Designing a minibinder against Hcp

The target is Hcp, the type VI secretion system tube protein of Gammaproteobacteria.

Target sequence: MSIFMNYEGIKGESSDQGHKDWIDVDVWQFGVQRGITSASSTKGDRESSNAVIKHLQIIKKIDSASNKLLIESCCGTGKTIKLHLTKTGSGSGADSYMEYTLKNAIISGYDVGGVAGDTDRPTETITISFVELEAKYIPYDDDGNPTSPDVVGFDTATNTRK

Starting binder sequence: SLEAEFEAFVAAIRRAGPDERPRIVAQLPPEEQFLYIVANAESPEELLRLLEEFFAAQGGESPGEFAERMRNASPEERERLRRRLRRFQ

Every structure here is predicted, and every effect is judged from the modelled interface without laboratory measurement.

1. Changing binder valine 38 to tyrosine and arginine 71 to glutamine is predicted to weaken binding greatly. In the starting design, which remains the reference, Val38 in helix 3 lies against target Asn67 and Ile71, while Arg71 in helix 5 hydrogen-bonds to the target backbone at Ser73 and Ser108. The variant has no reliable bound arrangement, and this comparison cannot separate the two edits.

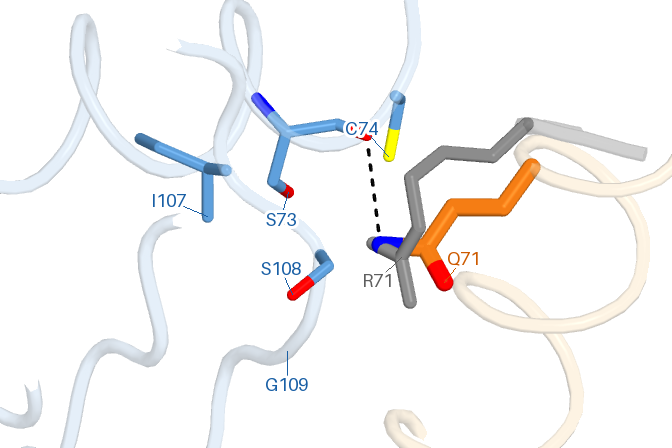
Binder arginine 71 (old side chain, gray) to glutamine (new, orange), with target Ser73, Cys74 and Ser108 among the residues in blue. In every panel, a dashed line is a polar contact in that particular model; some don't hold up in repeat predictions, and the text doesn't count them.

2. Arginine 71 to glutamine, made alone, comes out far behind in the prediction. This edit is thus enough to leave the binder's placement uncertain. Glutamine can donate hydrogen bonds, but it is shorter and uncharged, and probably cannot bridge the target's backbone carbonyls as arginine's guanidinium group can.

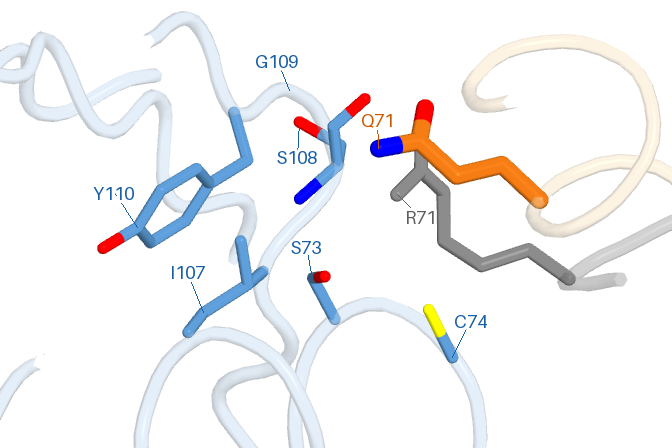
Binder arginine 71 to glutamine, beside target Ser73, Cys74, Ser108 and Tyr110.

3. With glutamate 45 to aspartate and arginine 71 to asparagine, the variant is expected to be a much weaker binder. No dependable complex emerges. Binder Glu45, in helix 4, only grazes target Arg121 in the reference, so suspicion falls mainly on asparagine, which has even less reach than glutamine.

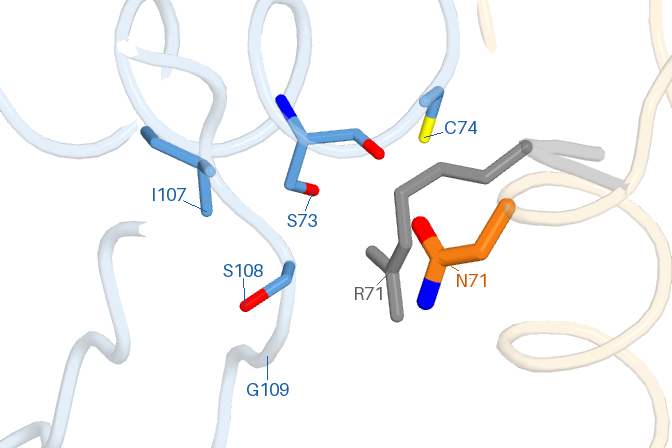
Binder arginine 71 to asparagine, overlaid on the reference pose near target Ser73, Cys74 and Ser108.

4. Arginine 71 to threonine is predicted to weaken binding sharply. Besides its hydrogen bonds, the binder's arginine rests against target Ser73, Cys74 and Ser108. A short, branched threonine seems unable to fill either role, and the variant cannot be placed with confidence.

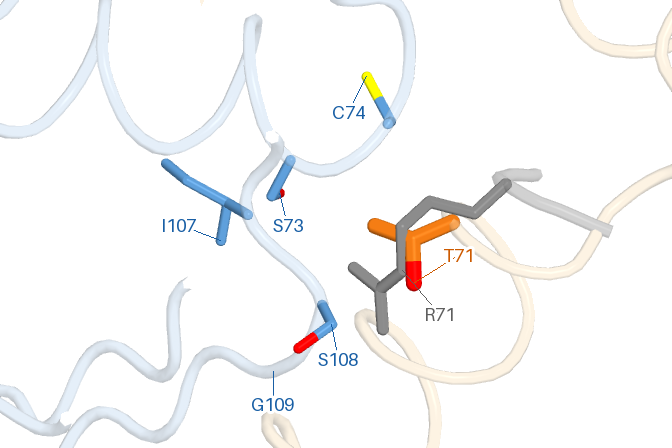
Binder arginine 71 to threonine, with target Ser73, Cys74 and Ser108.

5. The pairing of phenylalanine 34 to leucine with arginine 71 to histidine comes out far behind in the prediction. Binder Phe34, in helix 3, covers target Leu70 and Cys74 in the reference. Leucine offers less surface and histidine lacks arginine's length, so either may contribute, but the modelled complex is too uncertain to say.

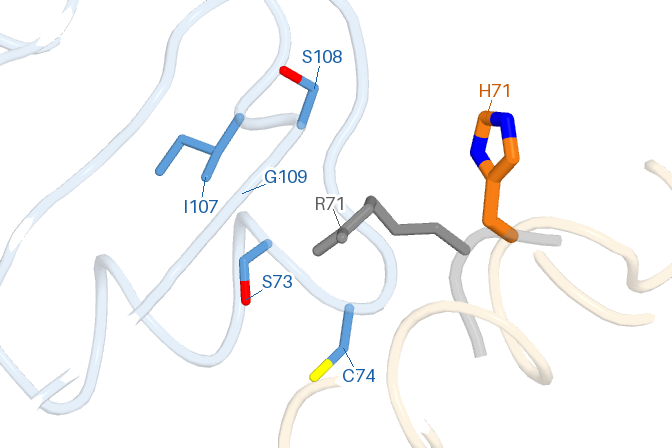
Binder arginine 71 to histidine, superimposed on the reference pose by target Ser73, Cys74 and Ser108.

6. Phenylalanine 9 to leucine is predicted to strengthen binding, and this variant becomes the reference. Neither side chain at this site in binder helix 1 keeps contact with the target, so the contacts do not explain the gain. An adjustment within the binder's own fold is one possibility.

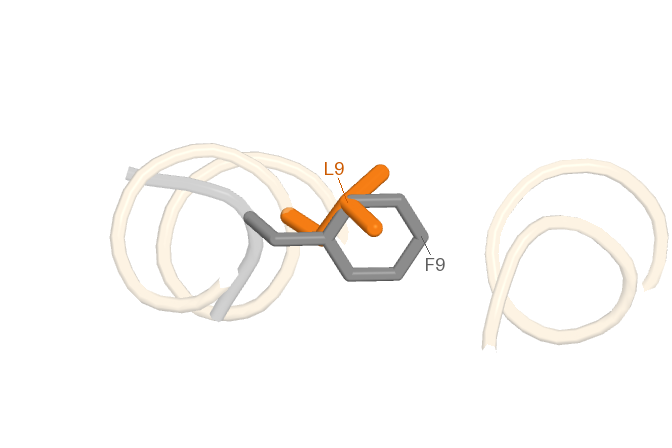
Binder phenylalanine 9 to leucine, with no target residue near enough to draw.

7. Changing arginine 82 to leucine is expected to give a far weaker binder. From binder helix 6, Arg82 lies against target Cys75 and hydrogen-bonds to its backbone. Leucine's side chain cannot make that bond, and the variant finds no convincing placement, suggesting that this arginine is a second polar anchor.

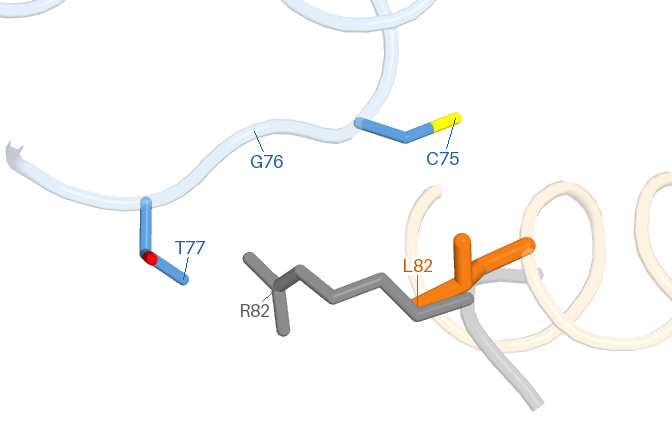
Binder arginine 82 to leucine, beside target Cys75, Gly76 and Thr77.

8. Arginine 71 to leucine comes out far behind in the prediction. In the reference, binder Arg71 supplements its side-chain bonds with a main-chain hydrogen bond to the backbone of target Cys74. Leucine could in principle keep that one, yet no reliable complex results. Hydrophobic bulk apparently replaces arginine no better than shorter polar groups do.

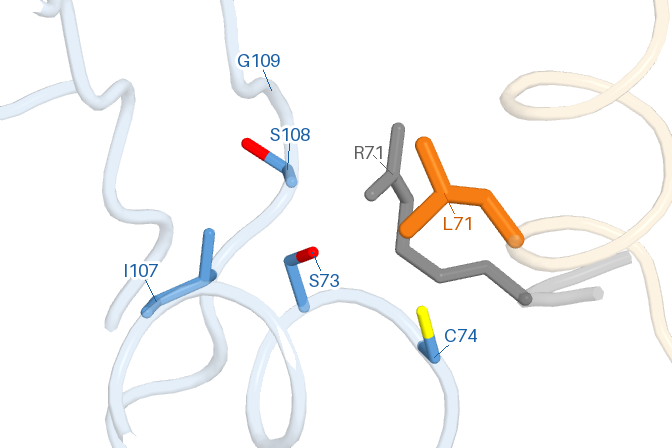
Binder arginine 71 to leucine, overlaid on the reference pose near target Ser73, Cys74 and Ser108.

9. Together, leucine 2 to glutamate and proline 63 to isoleucine are predicted to strengthen binding, and both pass into the reference. Binder position 2, in helix 1, has no lasting target contact before or after. In helix 5, Pro63 only brushes target Val112, whereas Ile63 settles against Leu70, Tyr110 and Val112. Covering this hydrophobic patch is the likelier source of the gain, although the edits are not tested separately. The gain comes even as binder Arg71 loses its packing against target Ser73 and its hydrogen bond to Ser108.

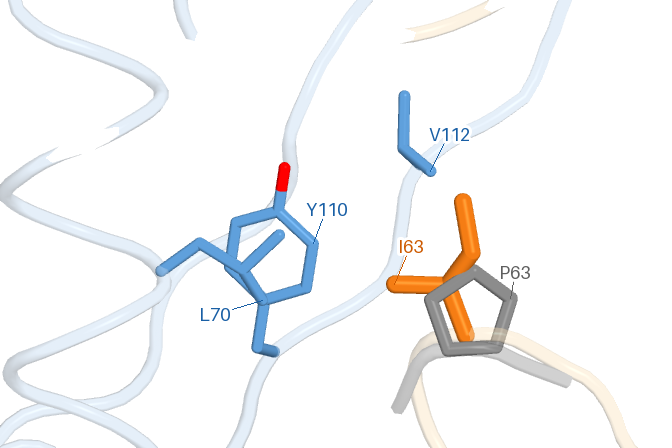
Binder proline 63 to isoleucine, with target Leu70, Tyr110 and Val112.

10. With proline 44 to lysine, the variant is expected to be a much weaker binder. Like proline, the lysine in binder helix 4 contacts target Ile62 and Asp63. It adds a salt bridge to target Glu13 but also brings positive charge close to Arg121. Elsewhere, binder Arg71 regains packing against target Ser73, while binder Leu47 parts from target Ser66. Repulsion, or the loss of proline's rigidity, may outweigh the new ion pair.

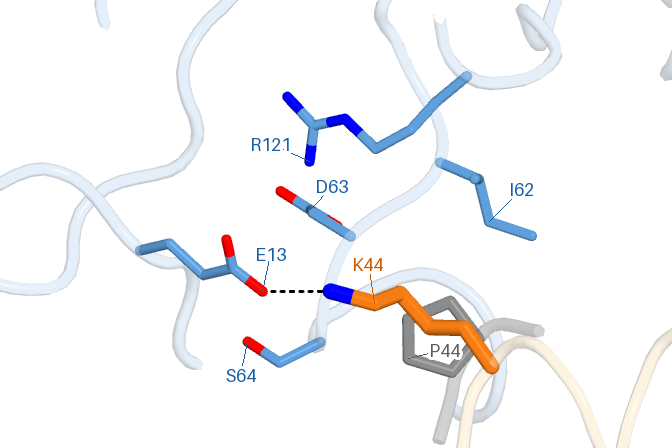
Binder proline 44 to lysine, among target Glu13, Ile62, Asp63 and Arg121.

11. Leucine 35 to phenylalanine with leucine 51 to tyrosine is predicted to weaken binding severely. Both binder leucines scarcely reach the target, whereas Phe35 in helix 3 meets target Cys74 and Cys75, and Tyr51 in helix 4 meets target Leu70. Binder Arg71 also recovers its packing against Ser73. However, binder Val38 and Leu47 lose touch with target Leu70 and Ser66, respectively, so the larger rings may be wedging their neighbours away.

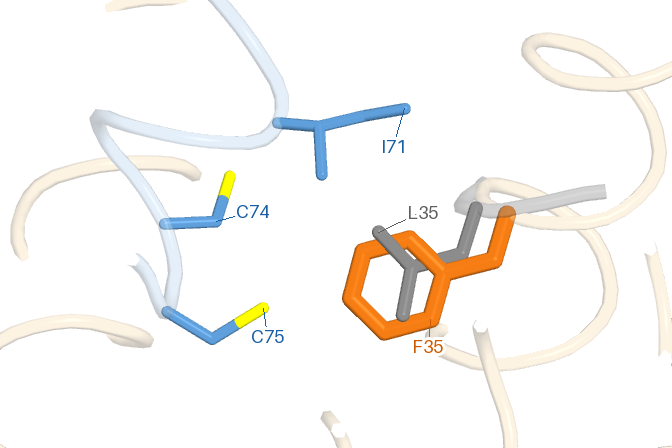
Binder leucine 35 to phenylalanine, beside target Ile71, Cys74 and Cys75.

12. The variant carrying phenylalanine 34 to tryptophan and methionine 70 to valine comes out far behind in the prediction. Binder Trp34 still covers target Leu70 and Cys74, and binder Val70, in helix 5, keeps methionine's contact with Cys74. What disappears is the main-chain hydrogen bond between binder Arg71 and that cysteine. Reshaping the side chains around it plausibly disturbs the close approach of the two backbones.

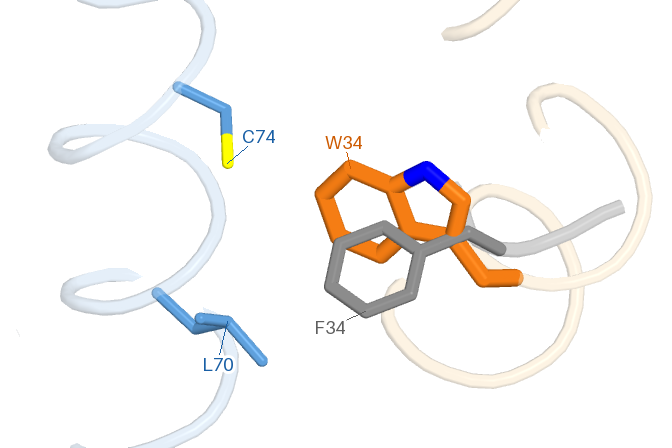
Binder phenylalanine 34 to tryptophan, with target Leu70 and Cys74.

13. Combining methionine 70 to tyrosine with arginine 82 to phenylalanine is expected to give a far weaker binder. Its position on the target is unresolved. In the reference, binder Arg82 touches target Cys75 and Thr77, and phenylalanine, like leucine, cannot reproduce its hydrogen bond to the Cys75 backbone. Tyrosine may also crowd target Cys74 where flexible methionine fits.

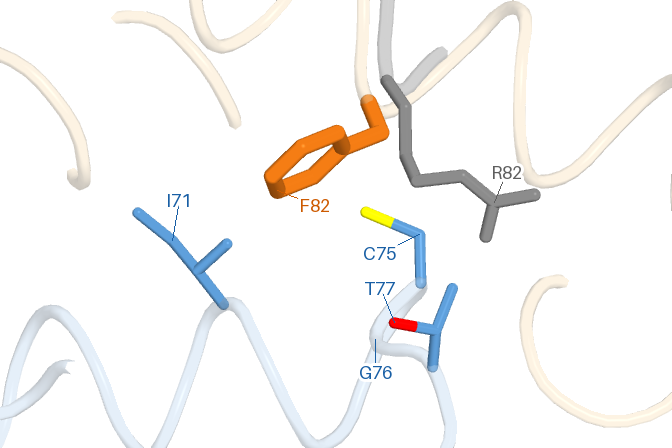
Binder arginine 82 to phenylalanine, superimposed on the reference pose by target Cys75, Gly76 and Thr77.

14. Phenylalanine 34 to tyrosine with glutamine 89 to alanine is predicted to weaken binding greatly. The variant yields no trustworthy complex. Gln89, at the binder's tail, has no persistent target contact in the reference, making position 34 the likelier cause. Tyrosine's hydroxyl could be costly to bury beside target Leu70 and Cys74.

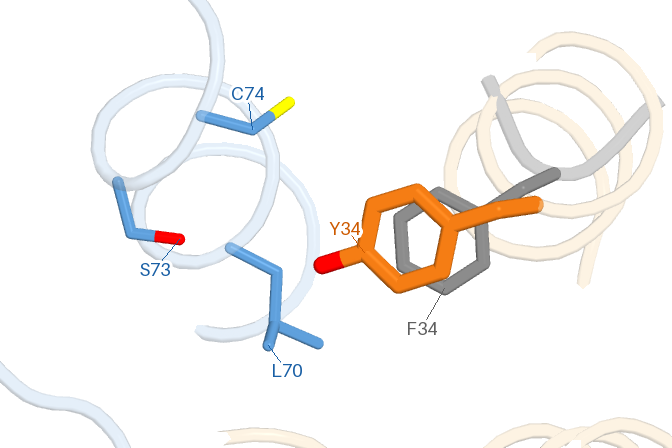
Binder phenylalanine 34 to tyrosine, near target Leu70, Ser73 and Cys74.

15. Valine 38 to leucine with arginine 83 to glutamine comes out ahead in the prediction, and both edits are kept. Binder Leu38 retains the backbone hydrogen bond to target Asn67 and the packing against Leu70 and Ile71, though it no longer nestles against Asn67. Binder Pro44 trades target Ile62 for Arg121, and binder Phe34 leaves target Leu70. Position 83, in helix 6, makes no steady contact with the target in either form. The longer leucine may seat the binder more favorably, but neither edit can be credited alone.

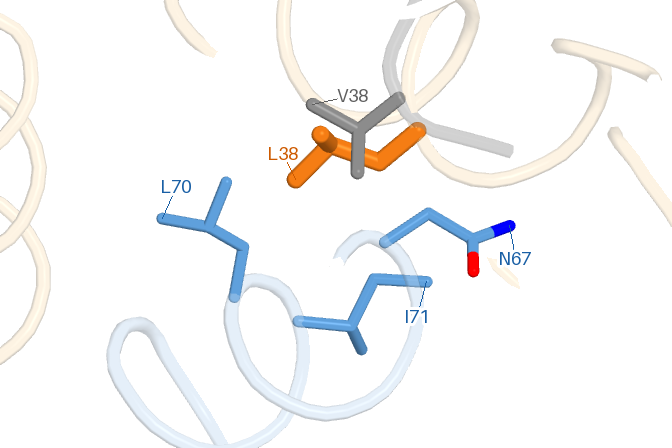
Binder valine 38 to leucine, with target Asn67, Leu70 and Ile71.

Variant 15 is the best design overall and is expected to be a much stronger binder than the start. It carries leucine 2 to glutamate, phenylalanine 9 to leucine, valine 38 to leucine, proline 63 to isoleucine and arginine 83 to glutamine.

Final binder sequence: SEEAEFEALVAAIRRAGPDERPRIVAQLPPEEQFLYILANAESPEELLRLLEEFFAAQGGESIGEFAERMRNASPEERERLRQRLRRFQ

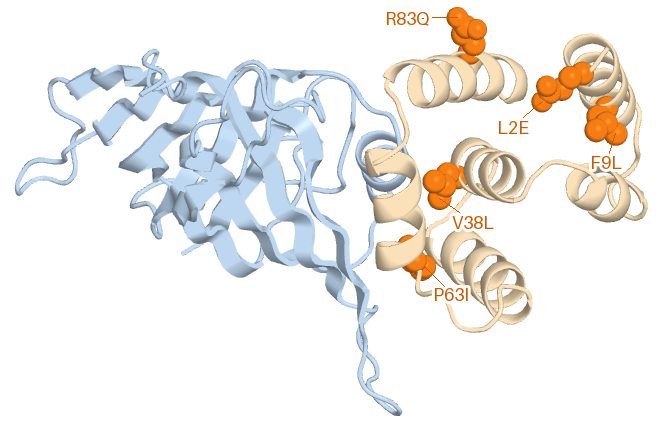
The whole final complex, with the target pale blue, the binder pale orange and the side chains that differ from the start as orange spheres.

Against Hcp, the predictions favor arginines at binder positions 71 and 82, whose long, hydrogen-donating side chains reach the target backbone at Ser73, Ser108 and Cys75. They also favor a closely fitted nonpolar surface: binder Phe34 and Met70 on target Cys74, Leu38 on target Leu70 and Ile71, and Ile63 on target Leu70, Tyr110 and Val112. Binder helix 4 completes the interface, with Pro44 on target Asp63, Leu47 on Ser66 and Asn67, Leu48 on Ile62 and Pro122, and Glu45 in a salt bridge with target Arg121.

The predictions disfavor replacing either anchoring arginine or placing lysine at binder position 44, near target Arg121. Larger aromatic residues at binder positions 34, 35, 51 and 70 also appear best avoided, although that evidence comes only from paired edits.